Client: At the heart of this site is a tryptophan, on a strand of the target between a tyrosine and a glutamate. I'd like to learn what an antibody needs around it. The target is the divalent-cation tolerance protein CutA from an unclassified Acidobacteriota, and I have a starting heavy and light chain.
Target, CutA: MMDKLIVFVTCEPKEQAEQIAQTVVTEKLAACVNVLPGVRSCYVWERQLTWSDEVLLLIKTTRGRFAQLENRIKGLHSYSLPEIAGVTIDEAYEKYIDWIDASVGG
Starting antibody, heavy then light: VH: EVQLVQSGAEVKKPGASVKVSCKASGYTFTFTFMYWVRQAPGQGLEWIGEIRVADDSINFNEKFKSRATLTVDTSTSTAYLELSSLRSEDTAVYYCARRDKGEYWGQGTLVTVSS VL: DIQMTQSPSSLSASVGDRVTITCKASQNFISTLAWFQQKPGKAPKGLIRSLYILESGVPSRFSGSGSGTDFTLTISSLQPEDFATYYCQQRSNGRGTFGQGTKVEIK

The two are predicted to dock like this:
């Protein structure tokens, strides 16, 4: 299924993650969002090695919705350069894929 | 350490324009939102607009949209607010600020509009 | 546009008091809200970003809470340096609307 994506997004507060999840599902930009707490992120920020506590979103959607999804998330997200990265679902239970299409298609 | 240093005070006549600069020092100018706020004497904070430096996307308070311009020069790490068609009610201290994973403010620039 | 209404507009308190300031949005689903402190003649100082995350160097007596439309800044034990004006700001959909401010004065 070359046209289905899992989109990864990280947020700082749980409340932002939940708002993003509710918004994108309600607006039919995504079929489902998993909200995973307890993420420790390590990166260089302002030339310093930085650790932060974040929440991970796993967003199930279609390639056709990705541009709108990205723009919506950018508008809600507190980071100026948010992680918004999709990977293609190559193998899946066909009825689950059908459900994704129905959730964002209609 | 992140610092935002703004240009000096300005005195302008009604109908003129003003351009306030905000020079950032630090290491992440492109990975931030730069926003502008003004405060009239004895009044609260009023948001003017913001620019996402990474892609130059801009959002304005509708009150200012027709008169305000936000720009950035990444080669000098400097943000600019230009406000045209000045009126006496535009007299205020103008602040630049940055947000993302940290909050930093400039020292403010007094703009006085009088005959 | 989302309106942000703070209450109270001013309050008088003594050192050691627990102080709460409320900020109410005209619309649901605000994901990012910040709190600021401003002393006369100074630029605002960020206290809290993203609802409850303390800015660097901010004392732990400051805390933020709330969701939906109702948000609260709490100072658990007021100190002399905390007498100032406090502002909330919503940061959603490319907007940055401030509340009208709450002045905290010494009693």
């Amino acid at each position: 299924m070359m046209d289905k994506l899992i989109v990864f997004v990280t947020c700082e507060p749980k409340e932002q993650a939940e708002q993003i999840a509710q918004t994108v599902v309600t607006e039919k930009l995504a079929a489902c969002v998993n909200v995973l707490p307890g993420v420790r992120s390590c990166y260089v920020w302002e030339r310093q090695l930085t650790w932060s506590d974040e929440v991970l979103l796993l967003i199930k959607t279609t390639r056709g919705r990705f541009a709108q999804l990205e723009n919506r998330i950018k508008g809600l997200h507190s980071y100026s350069l948010p992680e918004i990265a999709g990977v293609t679902i190559d193998e899946a239970y066909e009825k689950y894929i059908d459900w994704i299409d129905a959730s964002v298609g209609g | 350490e992140v610092q935002l240093v703004q240009s000096g005070a300005e005195v302008k006549k009604p109908g003129a324009s003003v351009k306030v600069s905000c020079k950032a020092s630090g290491y992440t100018f492109t990975f931030t939102f730069m926003y502008w706020v003004r405060q009239a004497p004895g009044q609260g904070l009023e948001w003017i607009g913001e620019i996402r430096v990474a892609d130059d996307s801009i959002n304005f308070n509708e009150k200012f949209k027709s008169r305000a311009t936000l720009t950035v020069d990444t080669s000098t790490s400097t943000a600019y607010l230009e406000l045209s068609s000045l009126r006496s009610e535009d007299t205020a201290v103008y602040y630049c600020a940055r947000r993302d994973k940290g909050e930093y403010w400039g020292q403010g620039t007094l703009v006085t509009v009088s005959s | 546009d989302i309106q942000m209404t703070q209450s109270p507009s001013s309050l008088s308190a003594s050192v050691g008091d627990r102080v709460t300031i409320t900020c109410k949005a005209s619309q649901n689903f605000i994901s990012t809200l910040a709190w600021f402190q401003q002393k006369p003649g100074k630029a605002p100082k960020g206290l809290i970003r993203s609802l409850y995350i303390l800015e660097s160097g901010v004392p732990s007596r400051f805390s933020g809470s709330g969701s939906g439309t109702d948000f609260t800044l709490t100072i658990s034990s007021l100190q002399p340096e905390d007498f100032a004006t406090y502002y909330c700001q919503q940061r959603s959909n490319g907007r940055g609307t401030f509340g009208q401010g709450t002045k905290v004065e010494i009693k």

Consultant: The tryptophan is W45, between target residues Y43 and E46. Antibody numbering here simply runs along each chain. The structures are modelled, and whether a substitution helps, hurts or leaves binding unchanged is a computed judgement, not a measurement.

In the starting model, the heavy chain covers W45, Y79, S80 and K74, while the light chain covers the loop at E12 and P13 and the helix carrying E15 and Q19.

Client: Take heavy R52E in CDR-H2, with R99S and Y104K in CDR-H3. How does that mutant do?

Consultant: It shows a large predicted loss, so the starting design stays the baseline. Heavy R52 begins with side-chain H-bonds to the backbone of target K74 and S80. No reliable model places the mutant on the site, so its new contacts can't be read. Glutamate reverses the charge, and I infer that it cannot replace arginine's H-bonds to those backbones. The three substitutions arrive together, so the blame is shared.

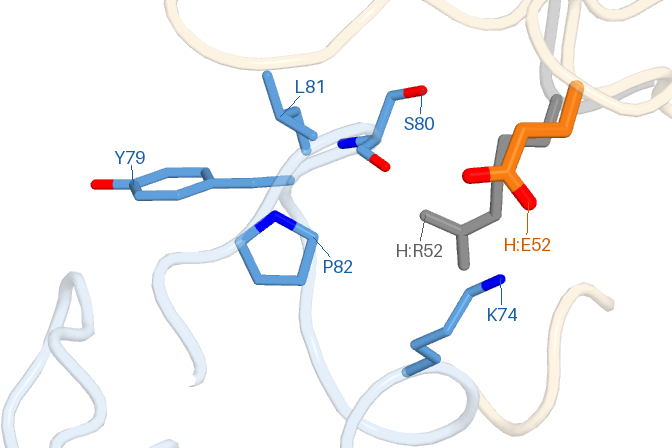
Heavy R52E, with the old side chain in gray, the new one in orange and target residues K74, Y79, S80, L81 and P82 in blue. Only one of the repeated predictions is pictured each time, with dashes for its possible hydrogen bonds; the text goes by what most predictions agree on, which may be fewer bonds.

Client: What if R52 stays, and the substitutions are heavy R99S and Y104Q?

Consultant: The mutant is predicted to be neutral, and the baseline is kept. Heavy R99 only grazes target S78 and Y104 only grazes E46; S99 and Q104 hold no lasting contact. Little is there to lose, which probably explains the result. It also makes R99S an unlikely sole cause of the previous loss.

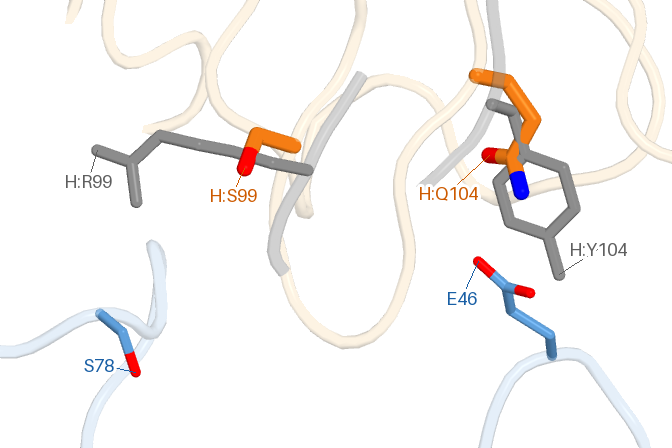
Heavy R99S and Y104Q, beside target residues E46 and S78.

Client: Next, heavy F31P in CDR-H1 with light I53L in CDR-L2?

Consultant: Predicted binding is about the same, so nothing carries forward. Heavy P31 still touches W45 and L81 but loses the backbone H-bond to S80, as expected of proline, whose backbone has no N-H. Light L53 keeps its predecessor's contact with E12. Heavy Y27 also drops away from E46, with no clear penalty overall.

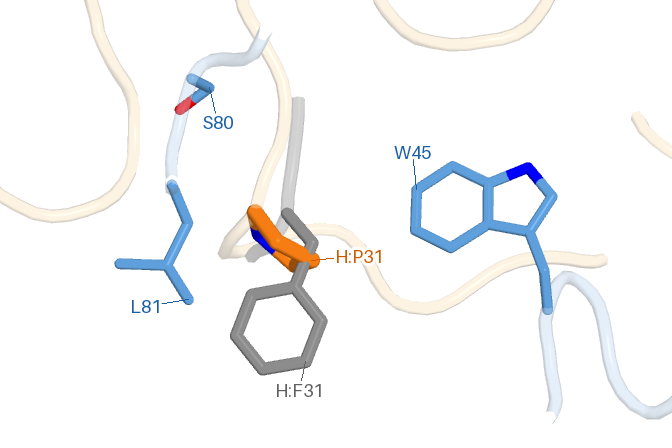
Heavy F31P, beside target residues W45, S80 and L81.

Client: Now heavy K101R in CDR-H3, alongside light S31A in CDR-L1?

Consultant: This pair is predicted to improve binding, and the mutant becomes the baseline. Heavy K101 has an H-bond to Y43 and lies against Y43, W45 and Y79. R101 gives up Y43, keeps W45 and Y79, and adds a backbone H-bond to W45. Arginine's flat, charged group may suit those two aromatic rings. Light A31 loses the serine's H-bond to Q19 but still touches Q16 and Q19, and now E15. Which substitution matters more is unresolved.

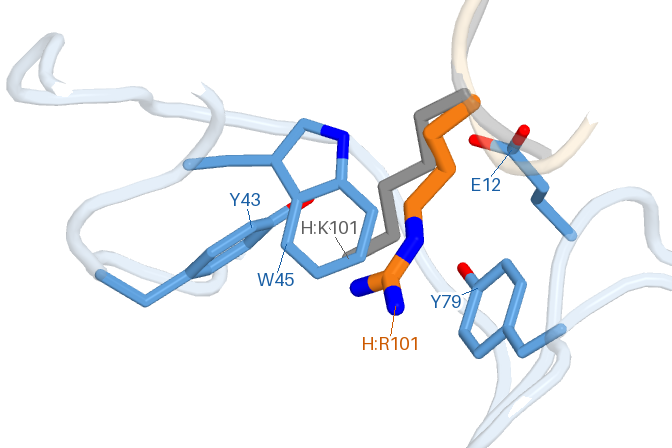
Heavy K101R, beside target residues E12, Y43, W45 and Y79.

Client: On that new baseline, try heavy F33Y, heavy R99L and light S50A.

Consultant: Predicted binding is much weaker, and the baseline stands. Heavy F33 lies against Y79 and S80; Y33 keeps only S80. Heavy L99 finds no steady contact, while light A50 holds P13 and adds E12. Heavy D100 also comes off W45. The added polarity of tyrosine may suit the place by Y79 poorly, though the three substitutions aren't separated.

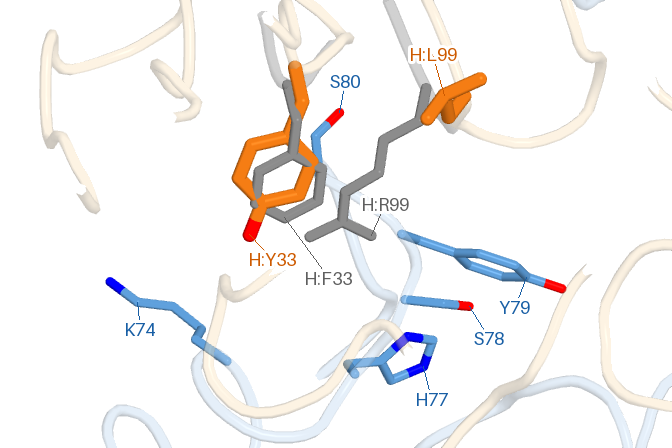
Heavy F33Y and R99L, beside target residues K74, H77, S78, Y79 and S80.

Client: And a charged residue there: heavy F33K, together with heavy R101H?

Consultant: The pair is predicted to be strongly deleterious, so neither is kept. K33 touches S80 and gains a backbone H-bond to it, but again loses Y79. H101 returns to Y43, with an H-bond, and keeps W45, yet it too leaves Y79. Heavy D100 then loses both W45 and Y79. With so much contact to Y79 gone, a weaker grip on that ring is a reasonable inference, but the two substitutions can't be ranked.

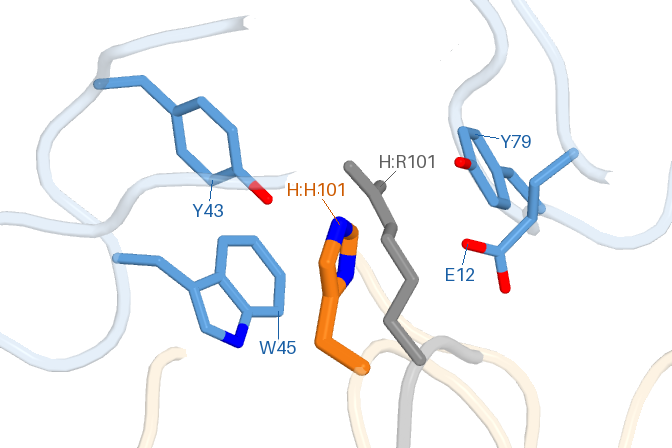
Heavy R101H, beside target residues E12, Y43, W45 and Y79.

Client: Back to position 52 on both chains: heavy R52G and light Y52I?

Consultant: Predicted binding is weaker, plainly though not drastically, and the baseline remains. Heavy G52 has no side chain to make R52's H-bonds to the backbone of K74 and S80. Light Y52 touches P13 and E15 and has an H-bond to E15; I52 keeps only P13. Both changes remove polar contacts, so either could contribute.

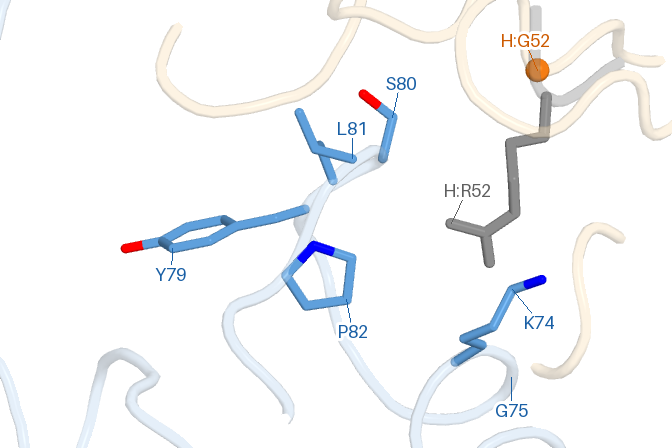
Heavy R52G, beside target residues K74, G75, Y79, S80, L81 and P82.

Client: How about heavy F31I with light Y52N?

Consultant: A predicted gain, and both substitutions enter the baseline. Heavy I31 stays against W45 and L81 while losing the backbone H-bond to S80. Light N52 keeps the H-bond to E15 but gives up tyrosine's contact with P13. Around them, heavy Y27 reaches E46 and T32 reaches W45. The contacts are a mix of gains and losses, and they don't clearly explain the improvement.

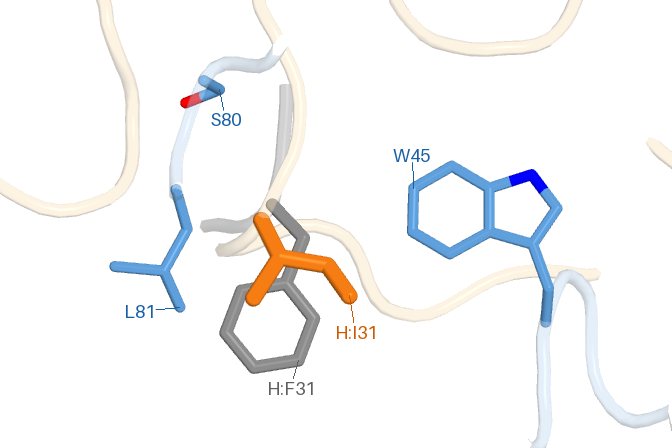
Heavy F31I, beside target residues W45, S80 and L81.

Client: Could an aromatic residue replace the arginine: heavy R52Y, with light I30L?

Consultant: That mutant is predicted to impair binding severely, so the baseline is unchanged. R52 now has H-bonds to the backbone of K74, Y79 and S80; Y52 merely brushes S80. Heavy D55 also loses its salt bridge with K74, and F33 loses Y79. Light L30, like I30, only grazes Q19. The likeliest reason is the loss of arginine's long, polar reach, even though R52 sits uncomfortably near the like-charged K74.

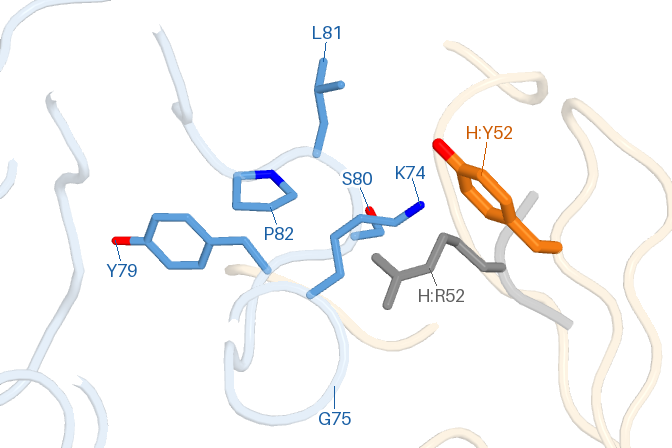
Heavy R52Y, beside target residues K74, G75, Y79, S80, L81 and P82.

Client: Suppose we combine heavy D56R, light N52Y and light G94R?

Consultant: It is predicted to be neutral, so the baseline keeps its asparagine. Heavy position 56 has no steady target contact before or after. Light Y52 regains P13 and contact with E15, and keeps the H-bond to E15. Light R94 now lies against G75, which G94 only grazed. Against that, light N93 loses its H-bond to R72 and I53 leaves P13. Those losses may offset the gains.

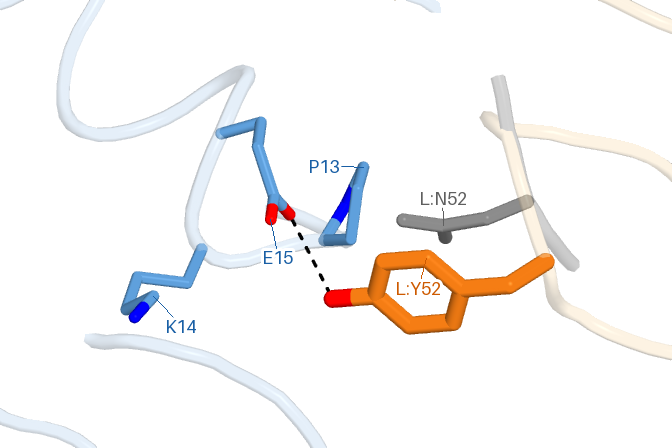
Light N52Y, beside target residues P13, K14 and E15.

Client: What about heavy R101L and heavy Y104D?

Consultant: A large predicted loss; the baseline holds. L101 still touches W45 and Y79 but lacks the backbone H-bond to W45 and arginine's charge. Y104, which in this baseline has an H-bond to E46, becomes an aspartate with no steady contact. An acid facing target E46 should be repelled, a plausible cause, but the share due to R101L is unknown.

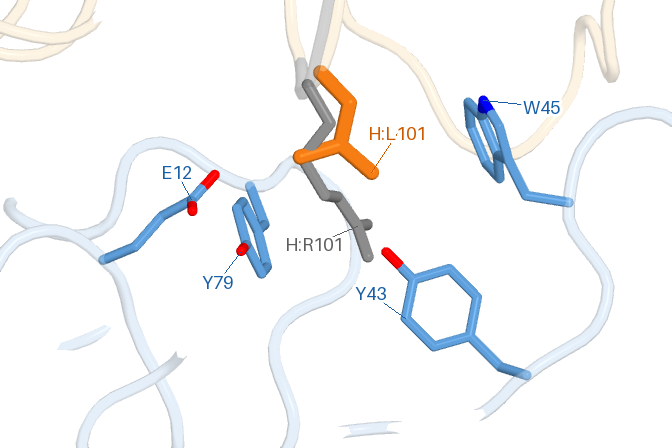
Heavy R101L, beside target residues E12, Y43, W45 and Y79.

Client: Then heavy D56R and light G94R again, this time with light S92Y and N52 left alone?

Consultant: This version is predicted to strengthen binding and becomes the baseline. Light S92 only grazes G75, whereas Y92 reaches Q19 and L76 and adds an H-bond to R72. Light R94 lies against G75 and has a backbone-to-backbone H-bond with it. Heavy R56 still touches nothing steadily. Tyrosine's larger, partly polar ring plausibly suits this mixed patch. The earlier neutral mutant shares two of these substitutions, but it also carried N52Y, so Y92 can't claim all the credit.

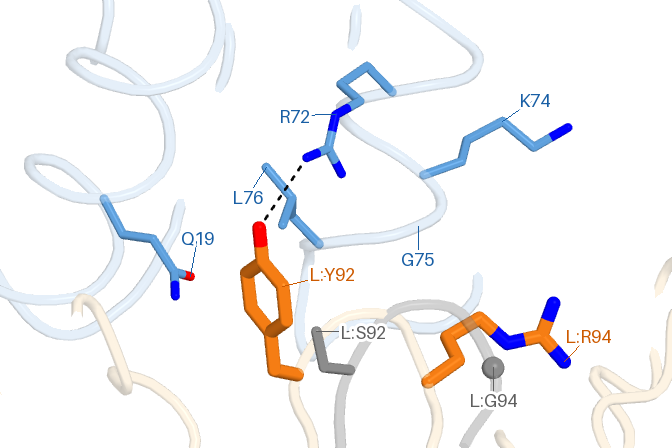
Light S92Y and G94R, beside target residues Q19, R72, K74, G75 and L76.

Client: Would more tyrosine help: heavy D100Y and light I53Y?

Consultant: No, predicted binding is far weaker, and the baseline stays. Heavy D100 touches W45 and Y79 and has a side-chain H-bond to the backbone of S80. Y100 keeps both ring contacts and touches S80, but that H-bond is gone. Light Y53 holds E12 and P13 and adds an H-bond to the backbone of target D53. Heavy Y104 also loses E46. Loss of the small acid's H-bond is the likelier reason, though the pair isn't separated.

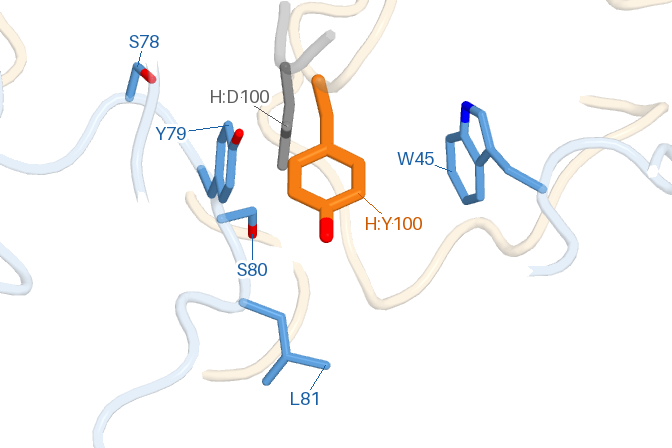
Heavy D100Y, beside target residues W45, S78, Y79, S80 and L81.

Client: Next, heavy D55Q, light L51I and light R94M?

Consultant: The trio is predicted to be deleterious, a plain loss, and is dropped. Heavy Q55 is uncharged and can't keep D55's salt bridge with K74. Light I51 retains contact with E15. Light M94 loses both the contact and the backbone H-bond at G75, and Y92 leaves Q19. The missing salt bridge is a sensible suspect, not a proven one.

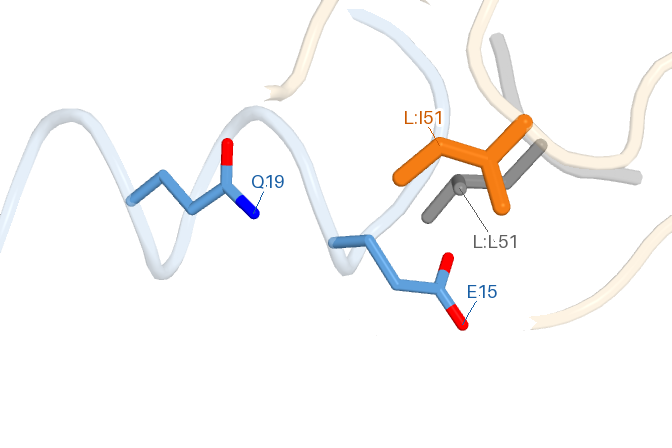
Light L51I, beside target residues E15 and Q19.

Client: And heavy F33H, light I53M and light Y92S?

Consultant: Predicted binding drops sharply, leaving the baseline in place. Heavy H33 keeps S80 but loses Y79, as Y33 and K33 do. Light M53 keeps E12 and loses P13; S92 only brushes Q19, without tyrosine's contact to L76 or H-bond to R72. Histidine is more polar than phenylalanine, which may again be the problem at 33, but all three changes may contribute.

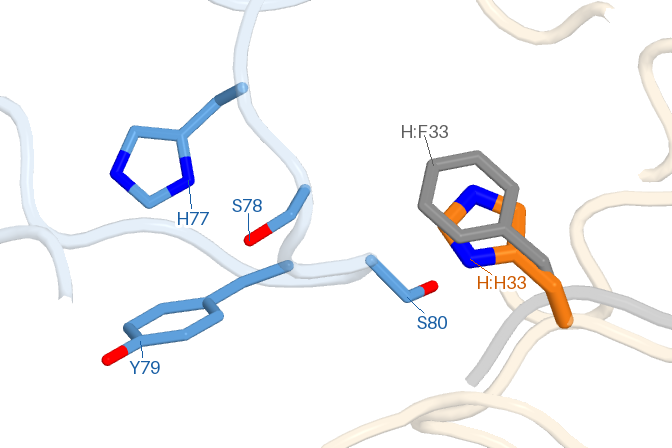
Heavy F33H, beside target residues H77, S78, Y79 and S80.

Client: So which design finishes best?

Consultant: The one carrying heavy F31I, D56R and K101R with light S31A, Y52N, S92Y and G94R. Its predicted advantage over the start is large; whether it really binds is unknown.
Final antibody, heavy then light: VH: EVQLVQSGAEVKKPGASVKVSCKASGYTFTITFMYWVRQAPGQGLEWIGEIRVADRSINFNEKFKSRATLTVDTSTSTAYLELSSLRSEDTAVYYCARRDRGEYWGQGTLVTVSS VL: DIQMTQSPSSLSASVGDRVTITCKASQNFIATLAWFQQKPGKAPKGLIRSLNILESGVPSRFSGSGSGTDFTLTISSLQPEDFATYYCQQRYNRRGTFGQGTKVEIK

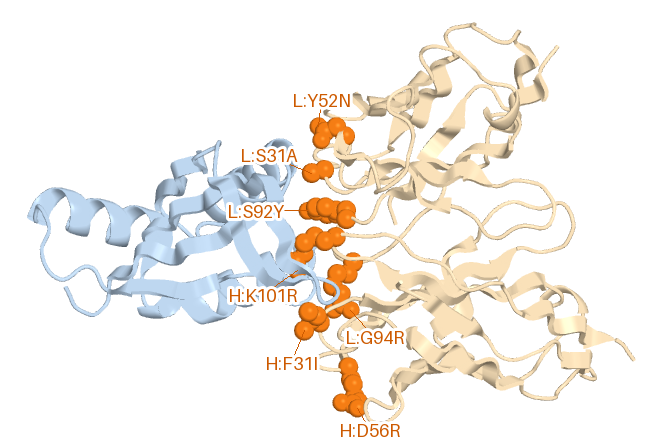
The whole final complex, with the target in pale blue, the antibody in pale orange and the side chains that differ from the start as orange spheres.

Client: What, then, does this target want from a binder?

Consultant: The predictions favor a heavy chain that holds the W45, Y79 and S80 surface with a few specific side chains. Keep arginine at heavy 52 for the backbone of K74 and S80: glutamate, glycine and tyrosine all come with losses. Keep phenylalanine at 33, since every mutant with a more polar residue there loses Y79 and fares far worse. Arginine at 101 looks best beside W45 and Y79, and aspartate at 100 suits the S80 backbone. Position 31 is more tolerant, with isoleucine in the best design and proline neutral in its pairing.

Charge should complement the target: an acid at heavy 55 for K74, and no acid at 104, near E46. On the light chain, a small residue at 31 is compatible with Q16 and Q19, and asparagine at 52 keeps an H-bond to E15. Tyrosine at 92 and arginine at 94 extend contact to R72, L76 and G75. Most of these substitutions were judged in company, so treat the light-chain advice, and the exact share of each heavy-chain position, as provisional.